Editing a nanobody against a DUF4440 domain-containing protein

The target was a DUF4440 domain-containing protein from Zhenhengia yiwuensis: MEVEELILTLEERLLNPEVRCSKQQLEELLDGEFVEFCSSGNIYIYDKDKVIDTQINLEVHNWRILDFKIKWISKECILATYMLVKYSMETKKYSLRSSIWRKQDLKWKMIFHQGTKINE

The starting nanobody, numbered sequentially like the target, was: QVQLVESGGGSVQAGGSLRLSCAASGNVDDIHAMGWFRQGPGKEREGVASINLDFGITYYTDSVKGRFTISQDNAKNTIYLQMNSLKPEDTAMYFCAGRAAEFGPIVREEDVDYWGRGTQVTVSS

Modelled complex:
């Protein structure tokens, strides 16, 4: 599997509700130093020891990654960029996304994520 | 700026039911999770239930599992807490909470970016 396809698969896993509910699966995908810059201007600092297992409560979502690209920053660090489309009944919401993935112990984990809303 | 406004509090006898609502206004697209905390007399504020607005993923503290149900409206800017089989121990000020991050649930106060003013729930024996 090419690295670009691998990183895309990992990004898609983070959009899966079953993954988001699982402390173990989040630990497989999120680096211990993970940080998110929120669209609100707030900053989220991940702490794996404070994450718990949660439950899916009847949800269907239709989100798609478009224009996925990677840029090698180093042998063990990748910048991923893409557009995320969130489909609802009669609307689409778009955002530009950037993530930084770092390889540790032969596994890629996300260390940074930021979304930028596309208005209109 | 996000504002959270609770409603639905009141008094009820043990075994009864109440339904709380929390409406978000302002930059509601900046909120990705909402939930409920409560503070009983002389106690620290504790998480009760939360929902990820994007995925519908829920969390409940152990003492309310099976009795309380959190849900959201179709526009995803109002949440509800259906409280059944109420006990005197559920007596507390209930606060709506909101979270700006897309990752991580609301479980602890440190997860919360926005607070409501609270609504009182009193359960008499």
């Amino acid at each position: 599997m090419e690295v670009e396809e691998l990183i895309l698969t990992l990004e898609e896993r983070l959009l899966n509700p079953e993954v988001r509910c699982s402390k173990q699966q989040l630990e497989e995908l999120l680096d211990g130093e993970f940080v998110e810059f929120c669209s609100s201007g707030n900053i989220y600092i991940y702490d794996k020891d404070k994450v718990i297992d949660t439950q899916i409560n009847l949800e269907v979502h239709n989100w798609r990654i478009l224009d996925f690209k990677i840029k090698w920053i180093s042998k063990e660090c990748i910048l991923a960029t893409y557009m995320l489309v969130k489909y609802s009944m009669e609307t689409k919401k778009y955002s530009l996304r950037s993530s930084i993935w770092r390889k540790q112990d032969l596994k890629w984990k996300m260390i940074f994520h930021q979304g930028t809303k596309i208005n209109e | 700026q996000v504002q959270l406004v609770e409603s639905g509090g009141g008094s009820v006898q043990a075994g009864g039911s109440l339904r709380l609502s929390c409406a978000a206004s302002g930059n509601v697209d900046d909120i990705h999770a909402m939930g409920w905390f409560r503070q009983g007399p002389g106690k620290e504020r504790e998480g009760v239930a939360s929902i990820n607005l994007d995925f519908g993923i829920t969390y409940y503290t152990d003492s309310v599992k099976g009795r309380f149900t959190i849900s959201q409206d179709n526009a995803k800017n109002t949440i509800y807490l259906q409280m059944n089989s109420l006990k005197p121990e559920d007596t507390a000020m209930y606060f709506c909470a909101g979270r700006a991050a897309e990752f991580g649930p609301i479980v602890r106060e440190e997860d919360v970016d926005y607070w409501g003013r609270g609504t009182q729930v009193t359960v008499s024996s």

All structures and binding effects described here were predicted by computation, not measured in a laboratory.

1. The p.Tyr59Ala mutant's predicted engagement with the target faded relative to the reference, the best design so far and initially the starting nanobody. In CDR2, Tyr59 had rested against Ile52 of a target loop, whereas alanine touched Thr54 instead. A methyl group was probably too small to replace the ring's cover of that hydrophobic side chain.

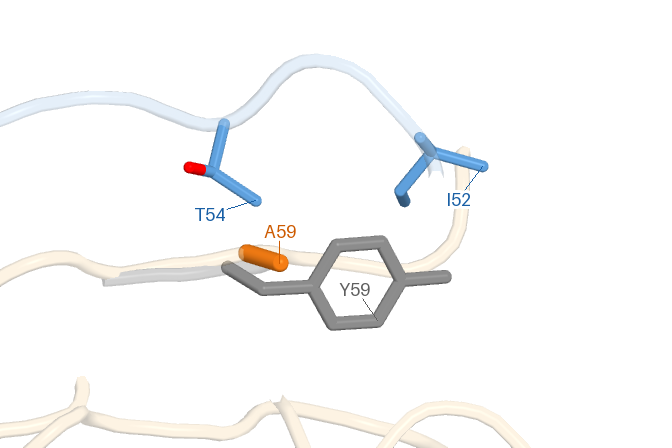
Close-up of p.Tyr59Ala with target Ile52 and Thr54, showing the old side chain in gray, the new one in orange and target residues in blue. Here and below, any dashes link polar atoms that lie close in one sampled model; only those that persist from model to model count as bonds in the text.

2. The predicted consequence of p.Thr58Ile was preserved binding. Like threonine, isoleucine at this CDR2 position formed a main-chain hydrogen bond with target Gln55 and lay against Asn57. Exchanging one branched side chain for another left these contacts intact, and the reference kept threonine.

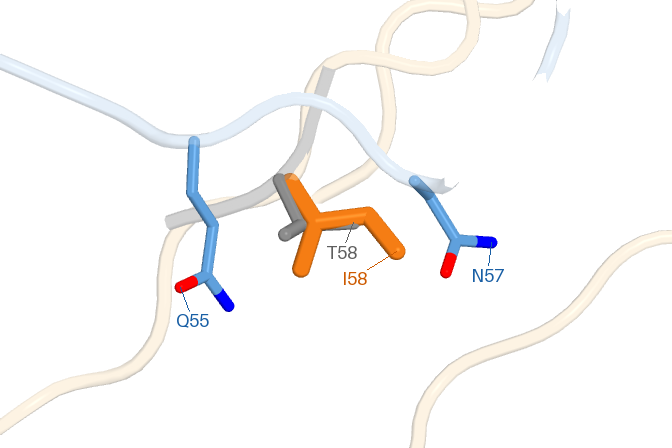
Close-up of p.Thr58Ile with target Gln55 and Asn57.

3. With p.Glu102Tyr introduced, modelled affinity held steady. Glu102, in CDR3, had formed salt bridges with target Lys86 and Arg97, although it lay near the similarly charged Glu36. Tyrosine kept the backbone hydrogen bonds to target Arg20 and Glu36 and settled against Arg20 and Arg97. Aromatic packing on arginines, together with relief of charge repulsion, may have offset the lost salt bridges. The edit was not retained.

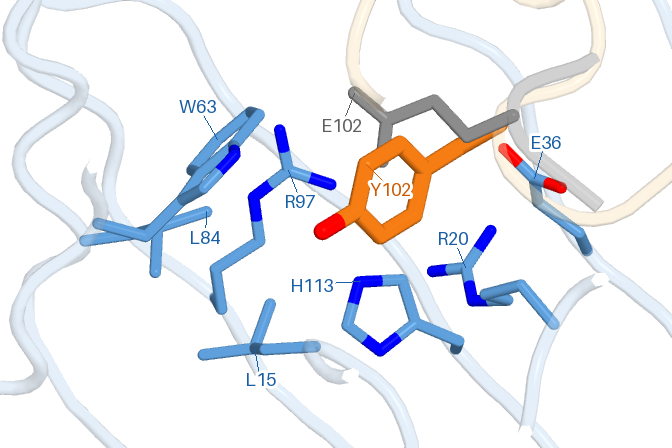
Close-up of p.Glu102Tyr with target residues including Arg20, Glu36 and Arg97.

4. The computed binding outcome for p.Glu102Val, compared with the reference, was a large loss. Valine preserved the same backbone hydrogen bonds but packed only against target Glu36. Short and nonpolar, it apparently offered neither glutamate's charge pairing nor tyrosine's reach toward Arg97.

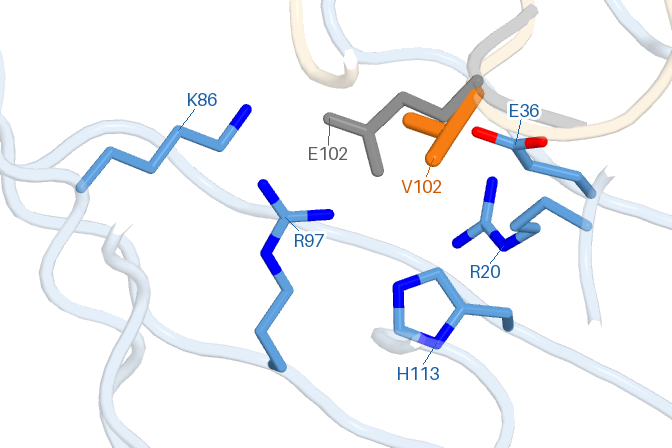
Close-up of p.Glu102Val with target residues including Glu36, Lys86 and Arg97.

5. The p.Thr58Phe mutant's predicted engagement with the target intensified. Phenylalanine kept the main-chain bond to target Gln55 and the contact with Asn57, while also spreading over Gln55 and Ile56. In this background, the broad ring probably covered more of the loop than threonine or isoleucine could. This mutant became the reference.

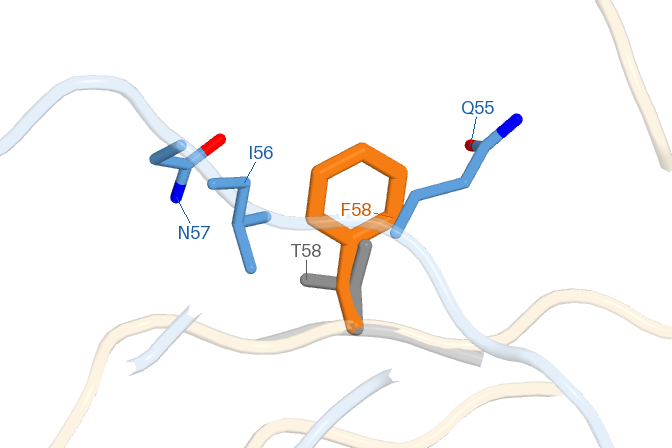
Close-up of p.Thr58Phe with target Gln55, Ile56 and Asn57.

6. The expected consequence of p.Arg108Glu was essentially unchanged binding. Arg108, in CDR3, had lain against target Lys50, another positive residue. Reversing the charge might have attracted the lysine, but glutamate hardly reached it. A salt bridge appeared elsewhere, between binder Asp54 and target Lys86, without a net benefit, and the reference stood.

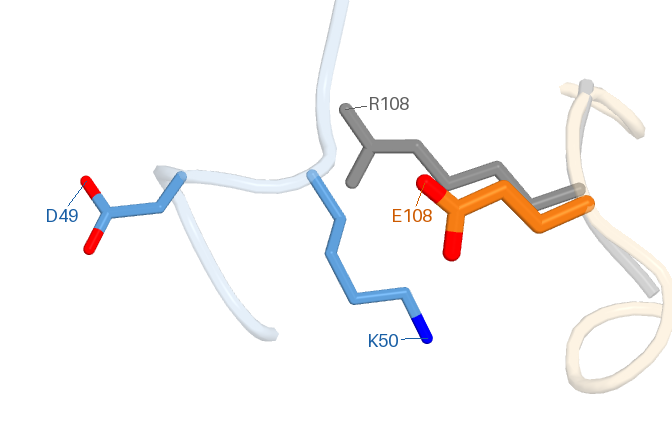
Close-up of p.Arg108Glu with target Asp49 and Lys50.

7. With p.Tyr59His introduced, predicted affinity stayed level. Histidine maintained tyrosine's contact with target Ile52 and also met Thr54. Set beside the alanine mutant, this suggested that a ring able to reach Ile52 mattered more than tyrosine's hydroxyl. The reference kept tyrosine.

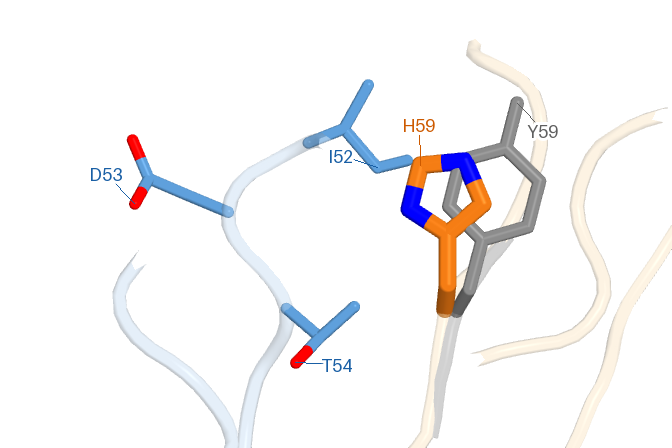
Close-up of p.Tyr59His with target Ile52, Asp53 and Thr54.

8. For p.Phe58Val combined with p.Glu102Leu, the computed binding outcome was a heavy loss. The edits removed both the ring lying on target Gln55 to Asn57 and the charge paired with target Lys86 and Arg97. The mutant could not be placed reliably on the target, so its contacts were unknown, and this result alone could not apportion the loss between the edits.

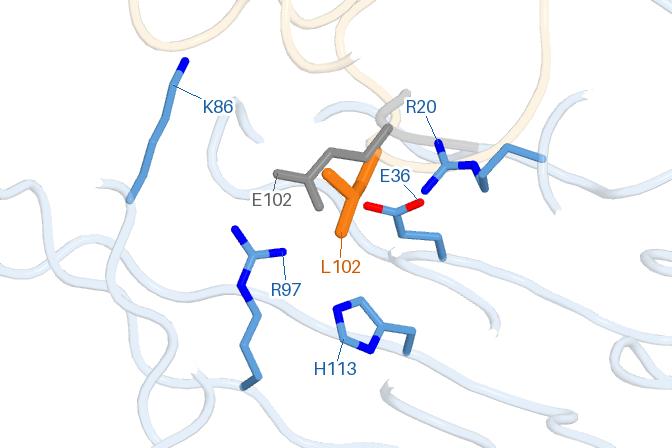
Close-up of p.Glu102Leu in the double mutant, with target residues including Glu36, Lys86 and Arg97.

9. In the mutant carrying p.Phe58Val and p.Phe103Tyr, predicted engagement remained steady. Valine kept the main-chain bond to target Gln55, but its packing shrank to Asn57. In CDR3, Phe103 had occupied a largely hydrophobic pocket lined by target Leu14, Arg20, Leu30, Phe34, Tyr44 and His113. Tyrosine met these same residues and kept the backbone bond to Glu36, though it no longer packed on that residue. The edits could have been individually neutral or mutually compensating, and neither was carried forward.

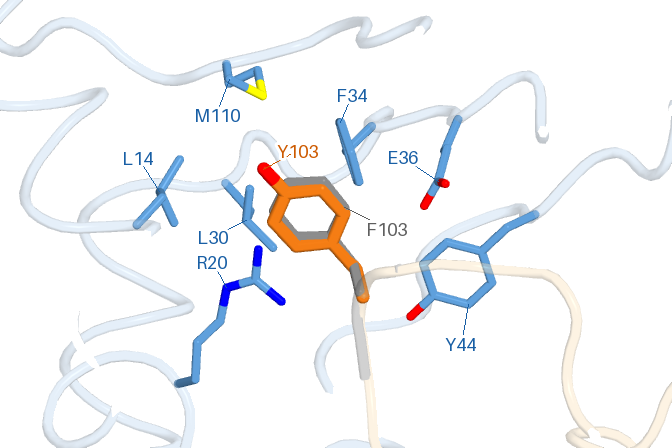
Close-up of p.Phe103Tyr with target residues including Leu14, Leu30, Phe34 and Tyr44.

10. The modelled consequence of p.Ala101Gly was weakened binding. The methyl group of Ala101, in CDR3, had rested on Tyr44 in a target strand, while glycine merely grazed Glu36 and Cys38. Losing this small hydrophobic contact probably mattered, and glycine may also have loosened the backbone leading into binder residues 102 and 103.

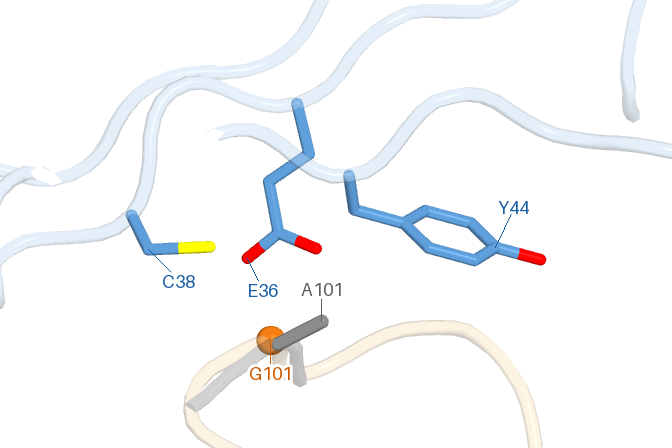
Close-up of p.Ala101Gly with target Glu36, Cys38 and Tyr44.

11. With p.Glu102Leu introduced alone, predicted affinity fell sharply. Leucine kept the backbone bonds to target Arg20 and Glu36, but exchanged the salt bridges for a contact with Trp63. Elsewhere, binder Phe58 lost touch with target Ile56, and binder Phe103 with Arg20. As with valine, an aliphatic group seemed a poor partner for the basic patch. This edit was sufficient to account for a large loss like that of mutant 8.

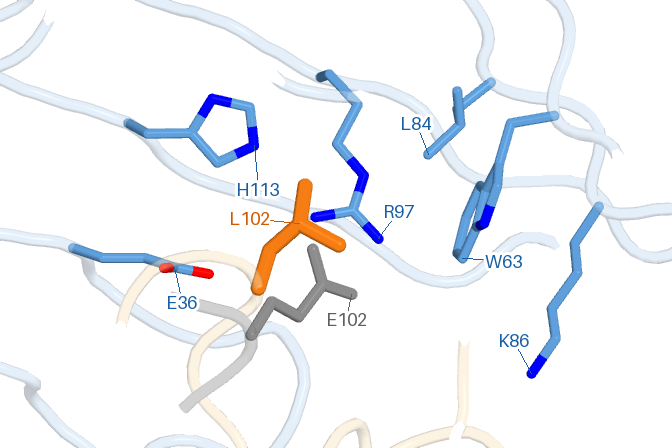
Close-up of p.Glu102Leu with target residues including Trp63, Lys86 and Arg97.

12. The binding outcome computed for p.Glu102Gly was a severe loss against the reference. Both the salt bridges and this residue's backbone hydrogen bonds disappeared, leaving only faint contact with target Arg20 and Tyr44. Neighboring Phe103 lost its backbone bond to target Glu36, and Asp30 in CDR1 lost its bond to target Ser39. Removing the side chain appeared to unsettle the interface well beyond the edited position.

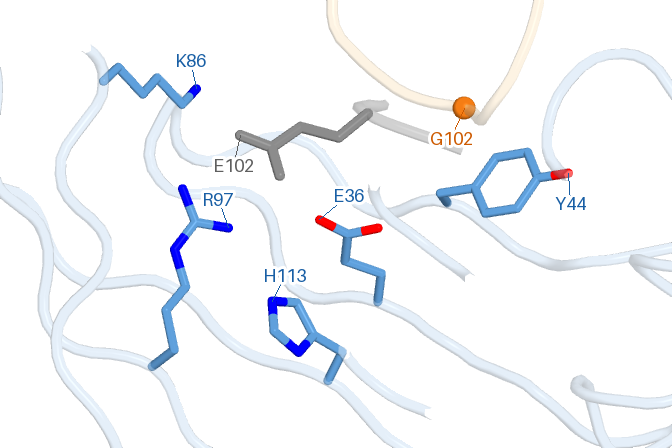
Close-up of p.Glu102Gly with target residues including Glu36, Tyr44, Lys86 and Arg97.

13. The mutant combining p.Arg99Val and p.Arg108Thr showed stronger predicted engagement. These CDR3 arginines had touched target Tyr44 and Lys50, respectively, and neither replacement made a lasting contact. Binder Pro105 now met Tyr44, while Phe103 lost contact with Tyr44 and Leu30. The contacts did not readily explain the gain, although shedding positive charge near a target surface rich in basic residues may have helped. Neither edit could be credited separately, and both entered the reference.

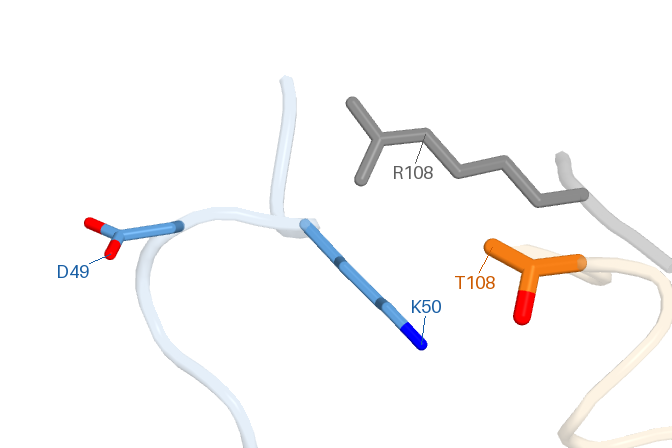
Close-up of p.Arg108Thr with target Asp49 and Lys50.

14. The predicted consequence of p.Pro105Gln was strengthened binding. In place of proline's contact with target Tyr44, this CDR3 glutamine lay against Val51 and hydrogen-bonded to the backbone of Ile52. Binder Phe103 regained target Leu30 and formed a backbone bond with Tyr44, although binder Gly56 lost its main-chain bond to target Asn57. Glutamine's reach and hydrogen-donating amide, both absent from proline, probably suited the loop's exposed backbone. This mutant became the reference.

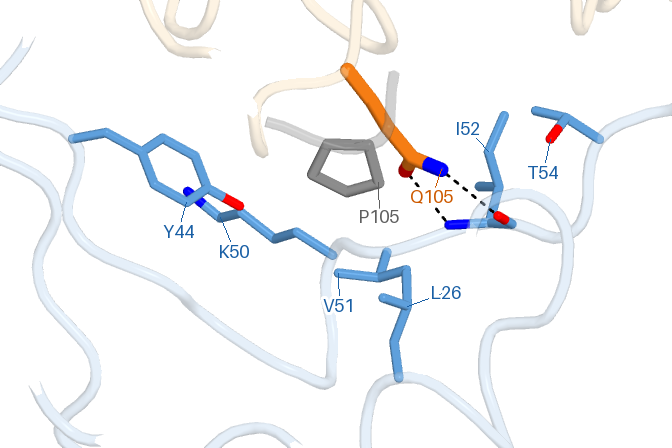
Close-up of p.Pro105Gln with target residues including Tyr44, Val51 and Ile52.

15. With p.Phe58Thr restoring the original residue, modelled affinity was little changed. Threonine kept the main-chain bond to target Gln55 but gave up the ring's packing on Gln55 and Asn57, while binder Gly56 recovered a backbone bond to Asn57. Phenylalanine was already out of contact with target Ile56 in this reference, so its earlier advantage may have depended on its surroundings. The reference kept phenylalanine.

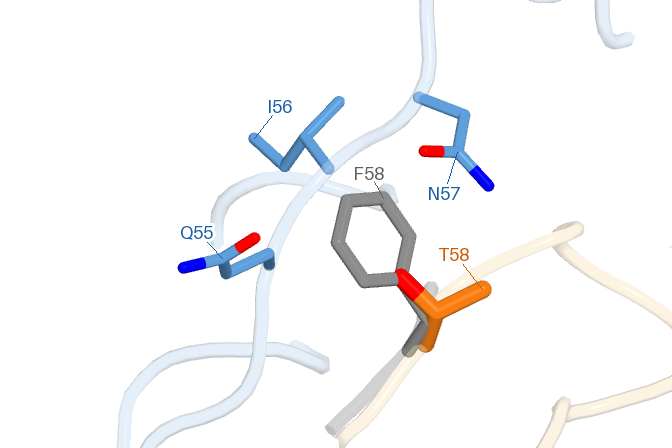
Close-up of p.Phe58Thr with target Gln55, Ile56 and Asn57.

The best design overall was mutant 14, carrying p.Thr58Phe, p.Arg99Val, p.Pro105Gln and p.Arg108Thr. It had a confidently modelled interface and was predicted to bind far better than the starting nanobody.

Its sequence was: QVQLVESGGGSVQAGGSLRLSCAASGNVDDIHAMGWFRQGPGKEREGVASINLDFGIFYYTDSVKGRFTISQDNAKNTIYLQMNSLKPEDTAMYFCAGVAAEFGQIVTEEDVDYWGRGTQVTVSS

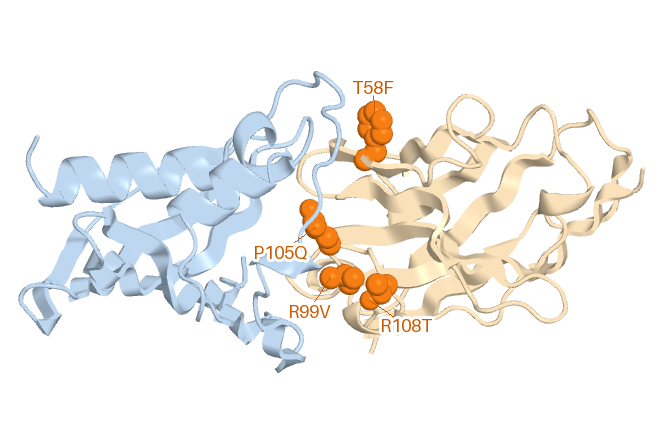
The whole final complex, with the target in pale blue, the binder in pale orange and side chains that differ from the start as orange spheres.

Against this target, the predictions favored an interface centered on binder positions 101 to 103. Position 101 was better served by alanine than by glycine against target Tyr44. Position 102 needed a side chain able to engage the basic patch around target Arg97, either glutamate through charge or tyrosine through packing. Position 103 held an aromatic ring in the hydrophobic pocket throughout.

Along the target loop from Val51 to Asn57, the predictions favored glutamine at binder position 105 and a ring at 59 to cover Ile52. Position 58 supplied a main-chain bond, with phenylalanine helpful in one background and neutral in another. Binder Asp29 and Asp30 paired with target Lys93 and Lys117, and binder Phe55 lay against target Leu15, Pro17 and Trp63, but these positions were never varied. Smaller, uncharged residues were favored over the arginines at 99 and 108 when introduced together. The substitutions to avoid, by these predictions, were alanine at 59, glycine at 101 and, above all, valine, leucine or glycine at 102.